# A nanobody interface with a Streptosporangiaceae divalent cation tolerance protein

Target, a divalent cation tolerance protein from Streptosporangiaceae: MTTYLQVQTAVKGYRNGTKLAWSITGARLAACVRIVGPVQSVRWEEGRVRQVEEWQLLIQTTAEAFPALEAHITANHPYDTPEIIATPIVTGSAGYLSWIGRKTKRIDTSS

Starting nanobody: EVKLVESGGGLVQPGGSLRLSCAASGRTDAVDLYGWYRQTPGKQRDLVAGITKEGNTFYGDSVKGRFTISRDNTKNTVYLQMNSLKPEDTAVYYCAAIIIDDEDYEVYIYWGQGTQVTVSS

In silico complex, binder last:
């Protein structure tokens, strides 16, 4: 049984978001990375409420790929403590879910 | 505009090694990522390896641990060291340069002509 996840992270700068999206997809850590932005994030920073502009990444992947995906984001994200939150995809169309599984860590095939 | 010229392909036996080079010219200072892609007949181009302007690298699952991407900024050249080659690595290998325009939210991709790598006994 394959468990599918939508993982989210956010980063300042379209360039940062785009580079991260390309590297995640290129490494087969996800089938799709949707880049959403600009968004306004309101959060606590150093004792103050701040508003910052970010790009949100919505990452469609599998639970099997998540540890490698998390490590990849941590290593390549400009923040010291990046947002990395996974939400289970409870259901979806069978063809689309199957596609996520095929595109995530499935290219290492022998000839 | 970025012009890319690949070299270093050829015929090699399984278990062998090759080093591909990609010489970049033009607006190389604007390139955010370089990548190596490969394509077998009738299939889409697959990412093999990428390297960011900052030097961070990433690899396709099938080549991780066997291939190493690197760059020499003084020569504007990107390399792909391919070790422990397998017949399934047989493909045309393409260098790509990716420019991200964060003013217009556009991505521009420039391709080289490709170099053939053949792994057979």
């Amino acid at each position: 049984m394959t468990t599918y996840l939508q993982v989210q992270t956010a980063v300042k700068g379209y360039r940062n978001g785009t580079k991260l999206a390309w590297s995640i997809t290129g490494a087969r850590l996800a089938a799709c990375v949707r880049i959403v932005g600009p968004v306004q994030s309101v959060r606590w920073e150093e004792g103050r409420v701040r508003q910052v502009e970010e790009w949100q990444l919505l990452i469609q992947t599998t639970a099997e790929a998540f540890p490698a995906l998390e490590a990849h984001i941590t290593a390549n994200h400009p923040y010291d403590t990046p947002e990395i939150i996974a939400t289970p995809i409870v259901t979806g169309s069978a063809g689309y879910l199957s596609w996520i599984g095929r595109k995530t860590k499935r290219i290492d095939t022998s000839s | 505009e970025v012009k890319l010229v690949e070299s270093g392909g050829g015929l090699v036996q399984p278990g062998g090694s090759l080093r591909l080079s990609c010489a970049a010219s033009g607006r190389t200072d604007a390139v955010d990522l370089y990548g190596w892609y490969r394509q077998t007949p009738g299939k889409q181009r697959d990412l093999v390896a990428g390297i960011t302007k900052e030097g961070n690298t990433f690899y396709g699952d099938s080549v991780k641990g066997r291939f190493t991407i690197s760059r020499d900024n003084t020569k504007n050249t990107v390399y792909l060291q391919m070790n422990s080659l397998k017949p399934e690595d047989t493909a045309v290998y393409y260098c790509a340069a990716i420019i991200i325009d964060d003013e217009d939210y556009e991505v521009y991709i420039y391709w080289g002509q490709g170099t053939q790598v053949t792994v057979s006994s």

The site centres on a target helix carrying aromatic Tyr14 and Trp22 and positively charged Arg15 and Lys19, with the target's Trp55 on a nearby strand. Numbering is sequential along each chain and follows no antibody scheme.

All structures and binding changes here are computed, not measured. Each step alters the nanobody and is compared with the working design, the best variant up to that point.

## The CDRs along the target helix

The first step changes Leu33 to Ile in CDR1 and Lys53 to Asp in CDR2. Leu33 rests against the target's Lys19, while Lys53 has no consistent partner. The predicted outcome for binding is an improvement, and both substitutions are carried forward. Ile33 keeps the contact with Lys19, and Asp53 adds a salt bridge to it. Replacing a positive charge with a negative one beside a lysine plausibly helps, though this step cannot divide the credit.

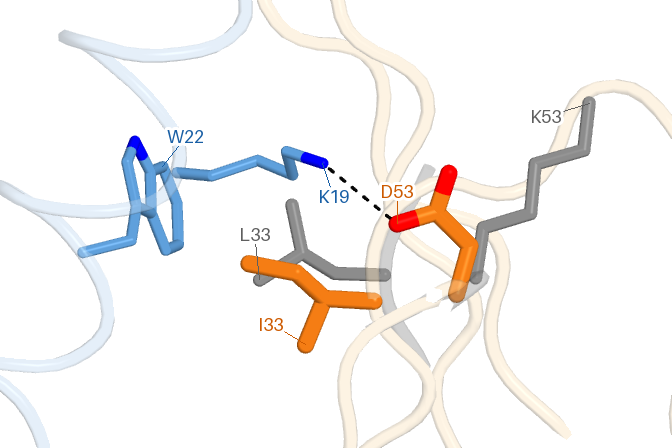
Leu33 to Ile and Lys53 to Asp, with old side chains in gray, new ones in orange and the target's Lys19 and Trp22 in blue. Here and below, any dashes link polar atoms that lie close in one sampled model; only those that persist from model to model count as bonds in the text.

Ile100 in CDR3 lies against the target's Tyr14, Arg15, Thr18 and Lys19, and its backbone hydrogen-bonds to Arg15. Changing Ile100 to Tyr is predicted to destabilize the complex greatly. The variant cannot be placed reliably, so its contacts are unknown. The ring may be too large for the space isoleucine fills.

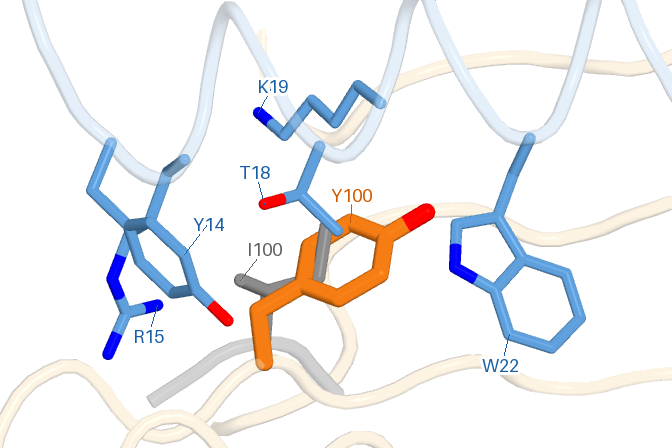
Ile100 to Tyr, with the target's Tyr14, Arg15, Thr18, Lys19 and Trp22.

Ile100 to Asp, facing the same stretch of helix, seems from the prediction to be highly unfavorable to binding. Again no dependable pose emerges. Despite the positive charges nearby, aspartate probably gives up nonpolar contact and is costly to bury.

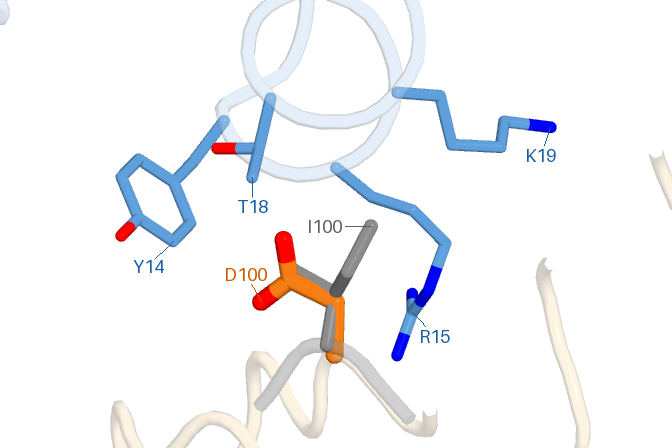
Ile100 to Asp, overlaid on the earlier design's pose, with the target's Tyr14, Arg15, Thr18 and Lys19.

Asp102 in CDR3 touches the target's Arg15, forming a salt bridge with its side chain and a hydrogen bond with its backbone. With Asp102 to Glu, affinity is expected to increase, and the substitution joins the working design. Glu102 stays against Arg15 without the salt bridge and hydrogen-bonds to the target backbone at both Tyr14 and Arg15. The extra methylene likely improves its reach to the start of the helix, where free backbone amides suit a carboxylate.

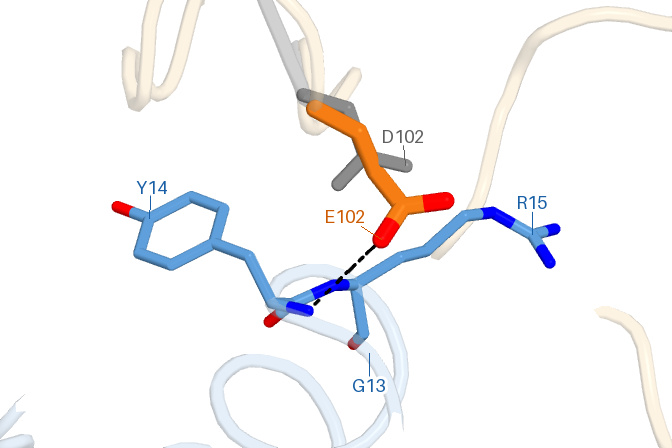
Asp102 to Glu, with the target's Gly13, Tyr14 and Arg15.

## Around the target's Tyr14, Arg15 and Lys19

Glu54 in CDR2 forms a salt bridge with the target's Lys19. The Glu54 to Trp variant is predicted to be a worse binder than the working design. Trp54 leans on the target's Lys19 and Asn76. Elsewhere, Glu102 gains contact with the target's Tyr14, and Asp53 loses a salt bridge it had been making to the target's Arg15. The added surface apparently does not repay the lost charge pairing.

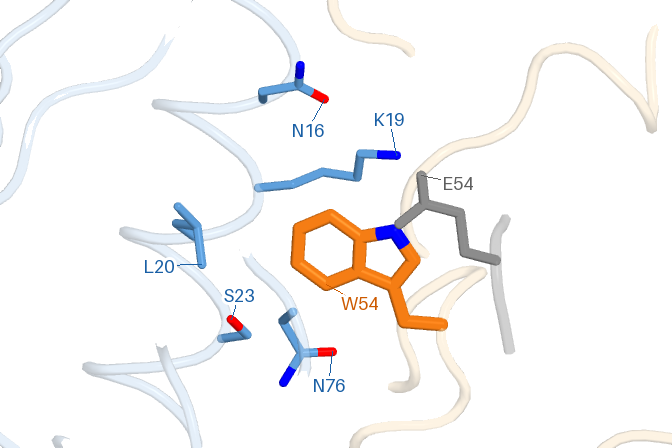
Glu54 to Trp, with the target's Asn16, Lys19, Leu20, Ser23 and Asn76.

Tyr105 in CDR3 sits against the target's Tyr14 and Trp55. If Tyr105 to Pro is introduced, the computed verdict is a large impairment of binding. Proline reaches Tyr14 alone, and the binder's Asn56 loses touch with the target's Asn76. Removing the ring probably leaves this aromatic patch poorly covered, and proline may also distort the loop.

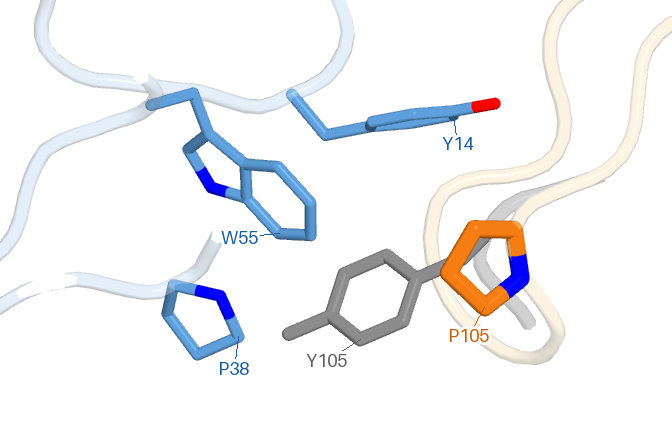
Tyr105 to Pro, with the target's Tyr14, Pro38 and Trp55.

In CDR1, the next step changes Asp32 to Trp. The aspartate contacts the target's Arg15 and Lys19, with a salt bridge to the arginine. The predicted outcome for binding is a steep decline. No trustworthy pose is available, but lost charge and added bulk are both plausible causes.

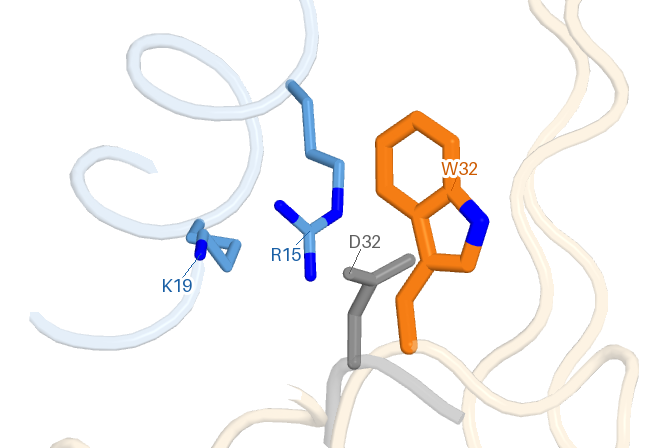
Asp32 to Trp, with the target's Arg15 and Lys19.

The binder's Asp53 pairs with both Arg15 and Lys19 of the target at this stage. Asp53 to Tyr strongly destabilizes the modelled complex. Tyr53 finds no lasting partner, and among other shifts the binder's Asn56 parts from the target's Asn76. Ile100 regains its backbone hydrogen bond to Arg15, but the lost salt bridges likely matter more.

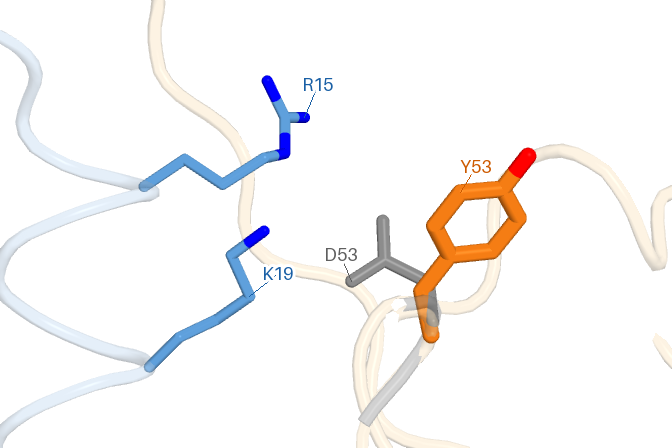
Asp53 to Tyr, with the target's Arg15 and Lys19.

The binder's Glu102 hydrogen-bonds to the target backbone at Tyr14 and Arg15. Placed in the working design, Glu102 to Tyr appears very unfavorable to predicted binding. The ring touches both residues but makes neither bond, suggesting that contact alone cannot replace the carboxylate.

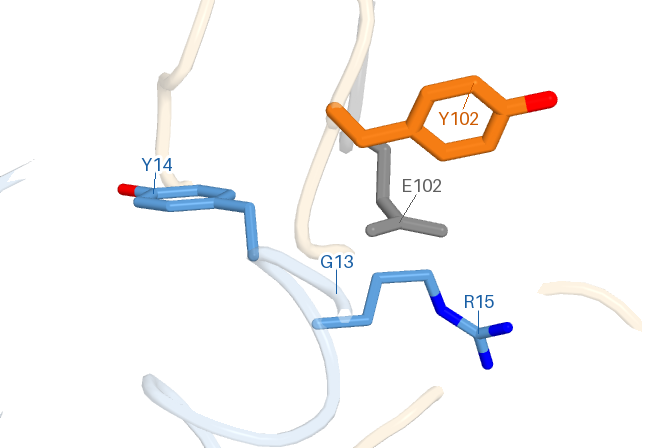
Glu102 to Tyr, with the target's Gly13, Tyr14 and Arg15.

Glu54 to Tyr replaces a CDR2 acid that pairs with the target's Lys19. Affinity is expected to decrease. Tyr54 lies along Lys19 and hydrogen-bonds to the target's Asn16, while Glu102 picks up contact with the target's Tyr14. As with tryptophan here, the new contacts seem to be worth less than the salt bridge.

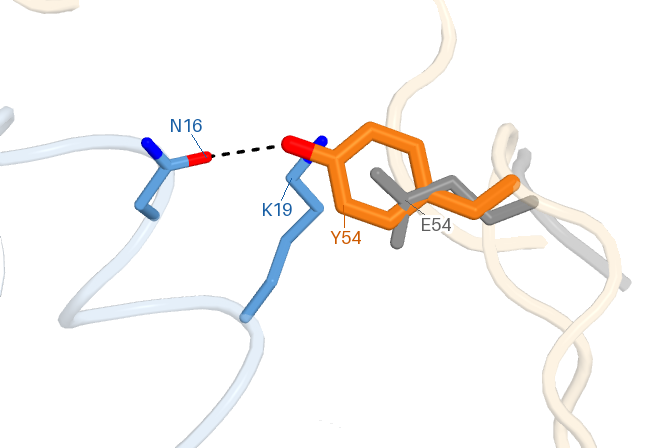
Glu54 to Tyr, with the target's Asn16 and Lys19.

## CDR2 and CDR3 across the wider site

Glu102 to Val and Val107 to Leu come together in CDR3. Glu102 bonds to the backbone at the start of the target helix, while Val107 only grazes the target's Tyr14, Thr18 and Trp22. This variant is modelled as a much worse binder than the working design. Val102 touches the target's Tyr14 and Arg15 without hydrogen bonds, and Leu107 settles against Trp22. Arg15 also loses its salt bridge to the binder's Asp53 and regains its bond to the Ile100 backbone. The missing carboxylate is a likely cause, given the tyrosine result at 102, but leucine's share is unknown.

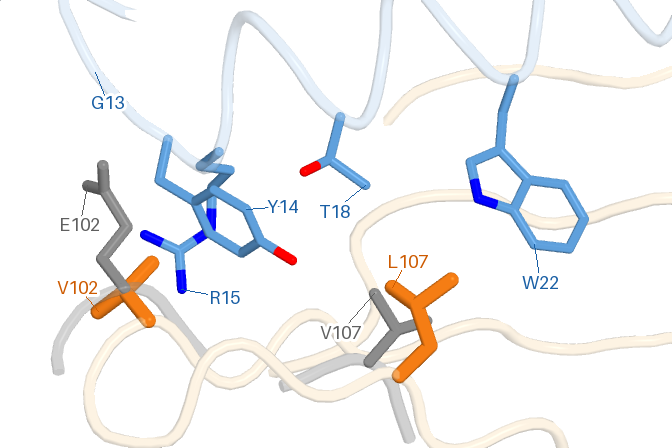
Glu102 to Val and Val107 to Leu, with the target's Gly13, Tyr14, Arg15, Thr18 and Trp22.

Tyr59 in CDR2 just brushes the target's Gly26 and Ala27. If Tyr59 to Trp is introduced, the predicted verdict is essentially no change in binding, and the working design keeps tyrosine. Trp59 makes the same faint contacts. The binder's Phe58 loses contact with Gly26, and its Lys64 is no longer close to the target's like-charged Lys105. Position 59 may be too peripheral for the choice of ring to matter.

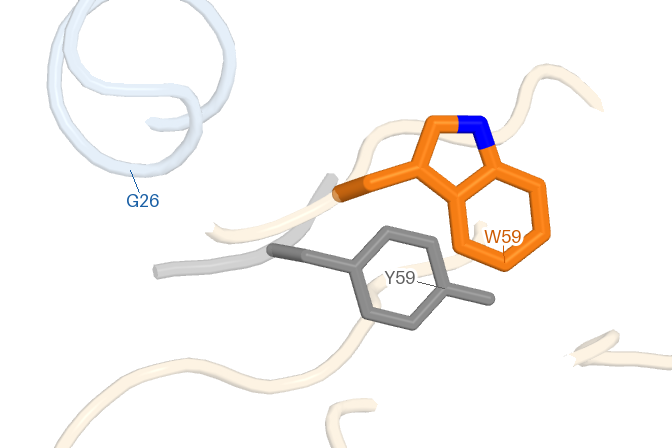
Tyr59 to Trp, with the target's Gly26.

The next step combines Asp53 to Ser with Glu102 to Asp. Asp53 has salt bridges to the target's Arg15 and Lys19, and Glu102 bonds to the target backbone at Tyr14 and Arg15. The computed outcome for binding is a decline. Ser53 offers only a hydrogen bond to Lys19. Asp102 forms a salt bridge with Arg15 and keeps that backbone bond, but loses the one to Tyr14. Both the missing charge at 53 and the shorter reach at 102 could contribute.

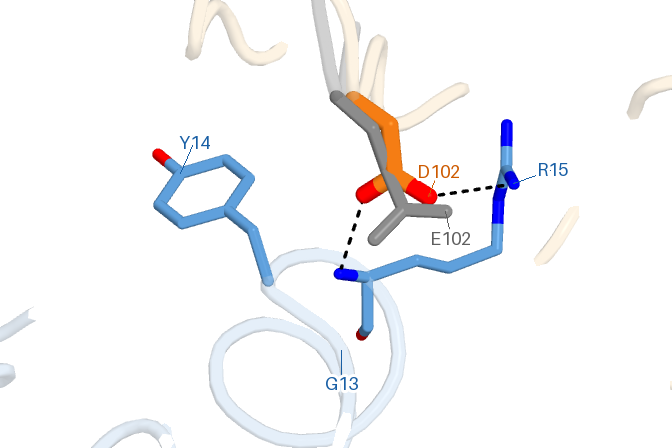
Glu102 to Asp, with the target's Gly13, Tyr14 and Arg15.

The binder's Asn56 touches and hydrogen-bonds to the target's Asn76, while its Val107 skims the target helix. Together, Asn56 to Gln and Val107 to Gly are predicted to destabilize the complex severely. Gln56 contacts the target's His72 and Asn76 without the hydrogen bond, Gly107 has no regular contact, and Glu102 gains contact with the target's Tyr14. The lost bond or a more flexible CDR3 could be responsible, and this pairing cannot separate them.

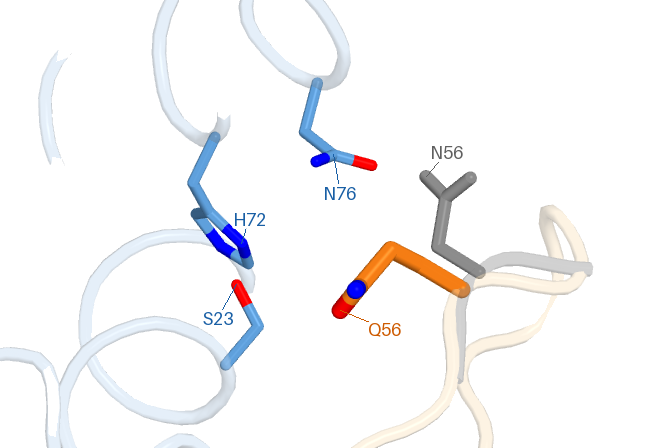
Asn56 to Gln, with the target's Ser23, His72 and Asn76.

## The aromatic patch and its charged neighbours

Tyr105 to His alters the binder ring that meets the target's Tyr14 and Trp55. In the prediction, it seems unfavorable to binding. His105 retains both partners, and Glu102 gains contact with Tyr14, but the binder's Asn56 and Asp61 lose contact with the target's Asn76 and Arg28, respectively. A smaller, more polar ring probably covers the patch less well than tyrosine, though better than proline.

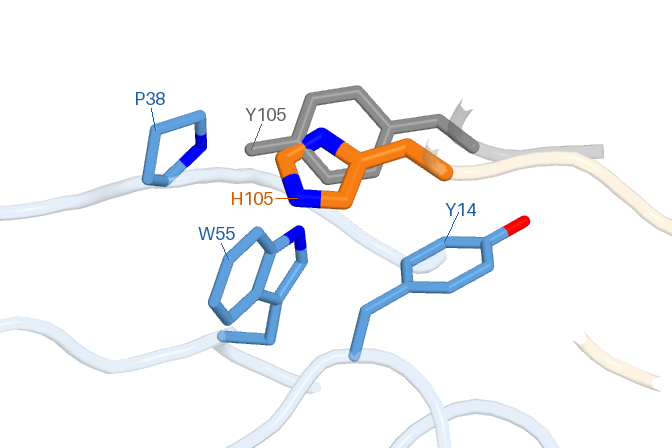
Tyr105 to His, with the target's Tyr14, Pro38 and Trp55.

Asp53 to Lys puts the starting residue back in place of an acid paired with the target's Arg15 and Lys19. Predicted affinity decreases. Lys53 holds no stable contact, although Arg15 gains a hydrogen bond with the binder's Ile100 backbone and a salt bridge with its Glu102. This substitution isolates position 53 and supports the inference that an acid suits these basic neighbours. The effect of Ile33 alone remains unknown.

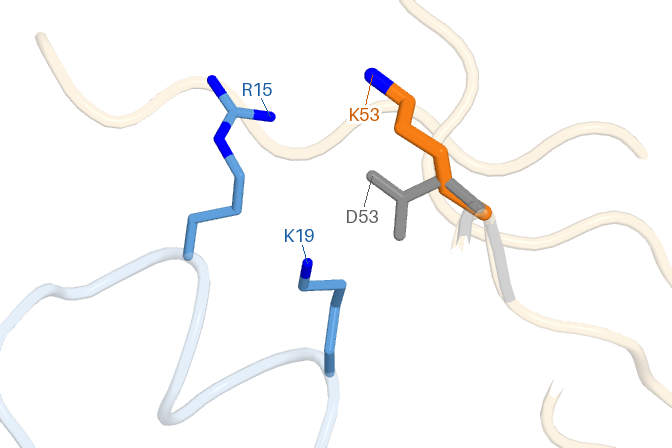
Asp53 to Lys, with the target's Arg15 and Lys19.

Glu106 in CDR3 makes only glancing contact with the target's Tyr14. The Glu106 to Arg variant is predicted to be a better binder than the working design and takes its place. Arg106 touches Tyr14 just as lightly, so its own contacts do not explain the gain. The effect may be indirect: the target's Arg15 gains a salt bridge with Glu102 and a hydrogen bond with the Ile100 backbone, while losing its bridge to Asp53.

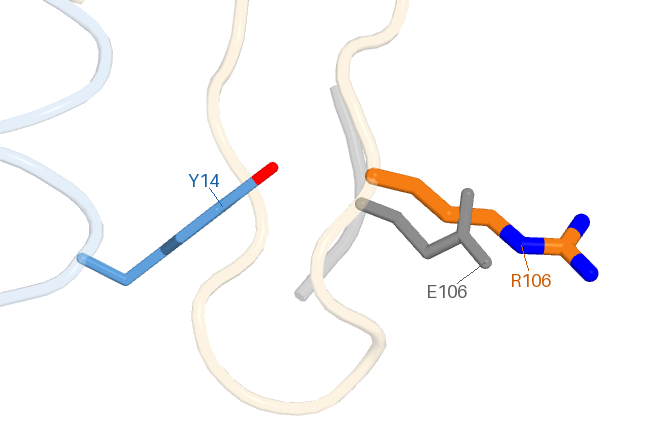
Glu106 to Arg, with the target's Tyr14.

The binder's Tyr105 rests on the target's Tyr14 and Trp55 and now makes a backbone hydrogen bond to Tyr14, while Ile109 meets the target's Trp22. If Tyr105 to Trp and Ile109 to Trp are introduced together, the modelled verdict is a large impairment of binding. Trp105 keeps both partners and adds the target's Pro38 but loses the hydrogen bond, and Trp109 stays on Trp22. The binder's Asn56 and Glu102 no longer press against the target's Asn76 and Arg15, respectively. The larger rings may shift the binder, though neither can be blamed alone.

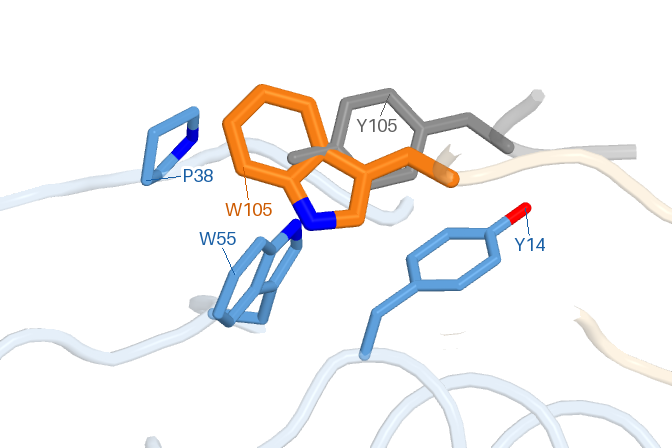
Tyr105 to Trp, with the target's Tyr14, Pro38 and Trp55.

Glu102 to Tyr is made again, now with Arg106 present. Here the glutamate touches the target's Tyr14 and Arg15, bonds to their backbone and forms a salt bridge with Arg15. The predicted outcome for binding is a sharp decline. Tyr102 keeps the contacts but none of the polar interactions, a loss that a new contact between the binder's Leu47 and the target's Gly26 apparently cannot offset.

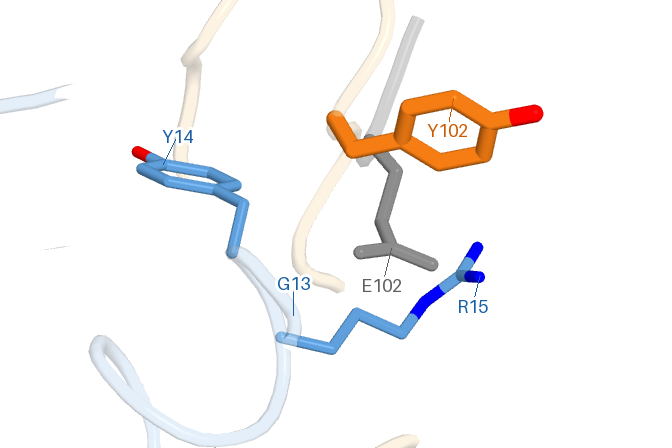
Glu102 to Tyr, with the target's Gly13, Tyr14 and Arg15.

## The whole interface

The best design of the series is: EVKLVESGGGLVQPGGSLRLSCAASGRTDAVDIYGWYRQTPGKQRDLVAGITDEGNTFYGDSVKGRFTISRDNTKNTVYLQMNSLKPEDTAVYYCAAIIIDEEDYRVYIYWGQGTQVTVSS

It carries Leu33 to Ile, Lys53 to Asp, Asp102 to Glu and Glu106 to Arg. Its interface is modelled with confidence, and it is predicted to bind far better than the starting nanobody.

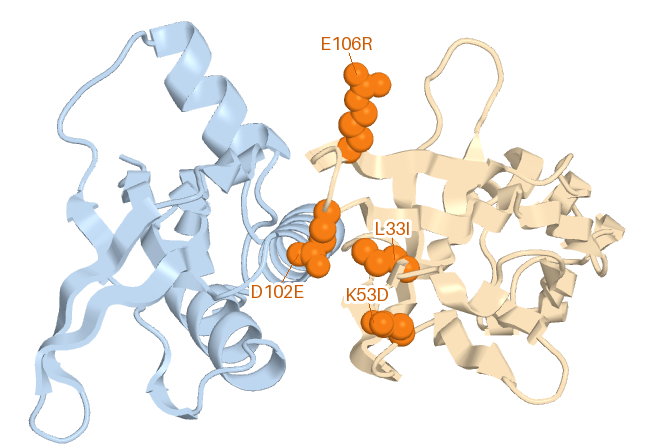
The final complex, with the target in pale blue, the binder in pale orange and side chains that differ from the start as orange spheres.

The predictions favor acids at binder positions 32, 53 and 54, facing the target's Arg15 and Lys19. At 102 they favor glutamate over aspartate, probably for its reach to the backbone at the start of the helix. Acidity is not preferred everywhere, since arginine outranks glutamate at the lightly engaged position 106.

For nonpolar contact, they favor isoleucine at 100 against the helix and tyrosine at 105 against the target's Tyr14 and Trp55. The binder's Ile33, Phe58, Ile98, Val107 and Ile109 surround the target's Trp22, and Asn56 hydrogen-bonds to the target's Asn76, although none of these binder positions is varied alone.

The predictions disfavor trading the acids at 32, 53, 54 or 102 for aromatic rings, placing lysine at 53, putting tyrosine or aspartate at 100, and replacing Tyr105 with proline or histidine. On this surface, a larger side chain is not expected to help when it costs a well-placed salt bridge or hydrogen bond.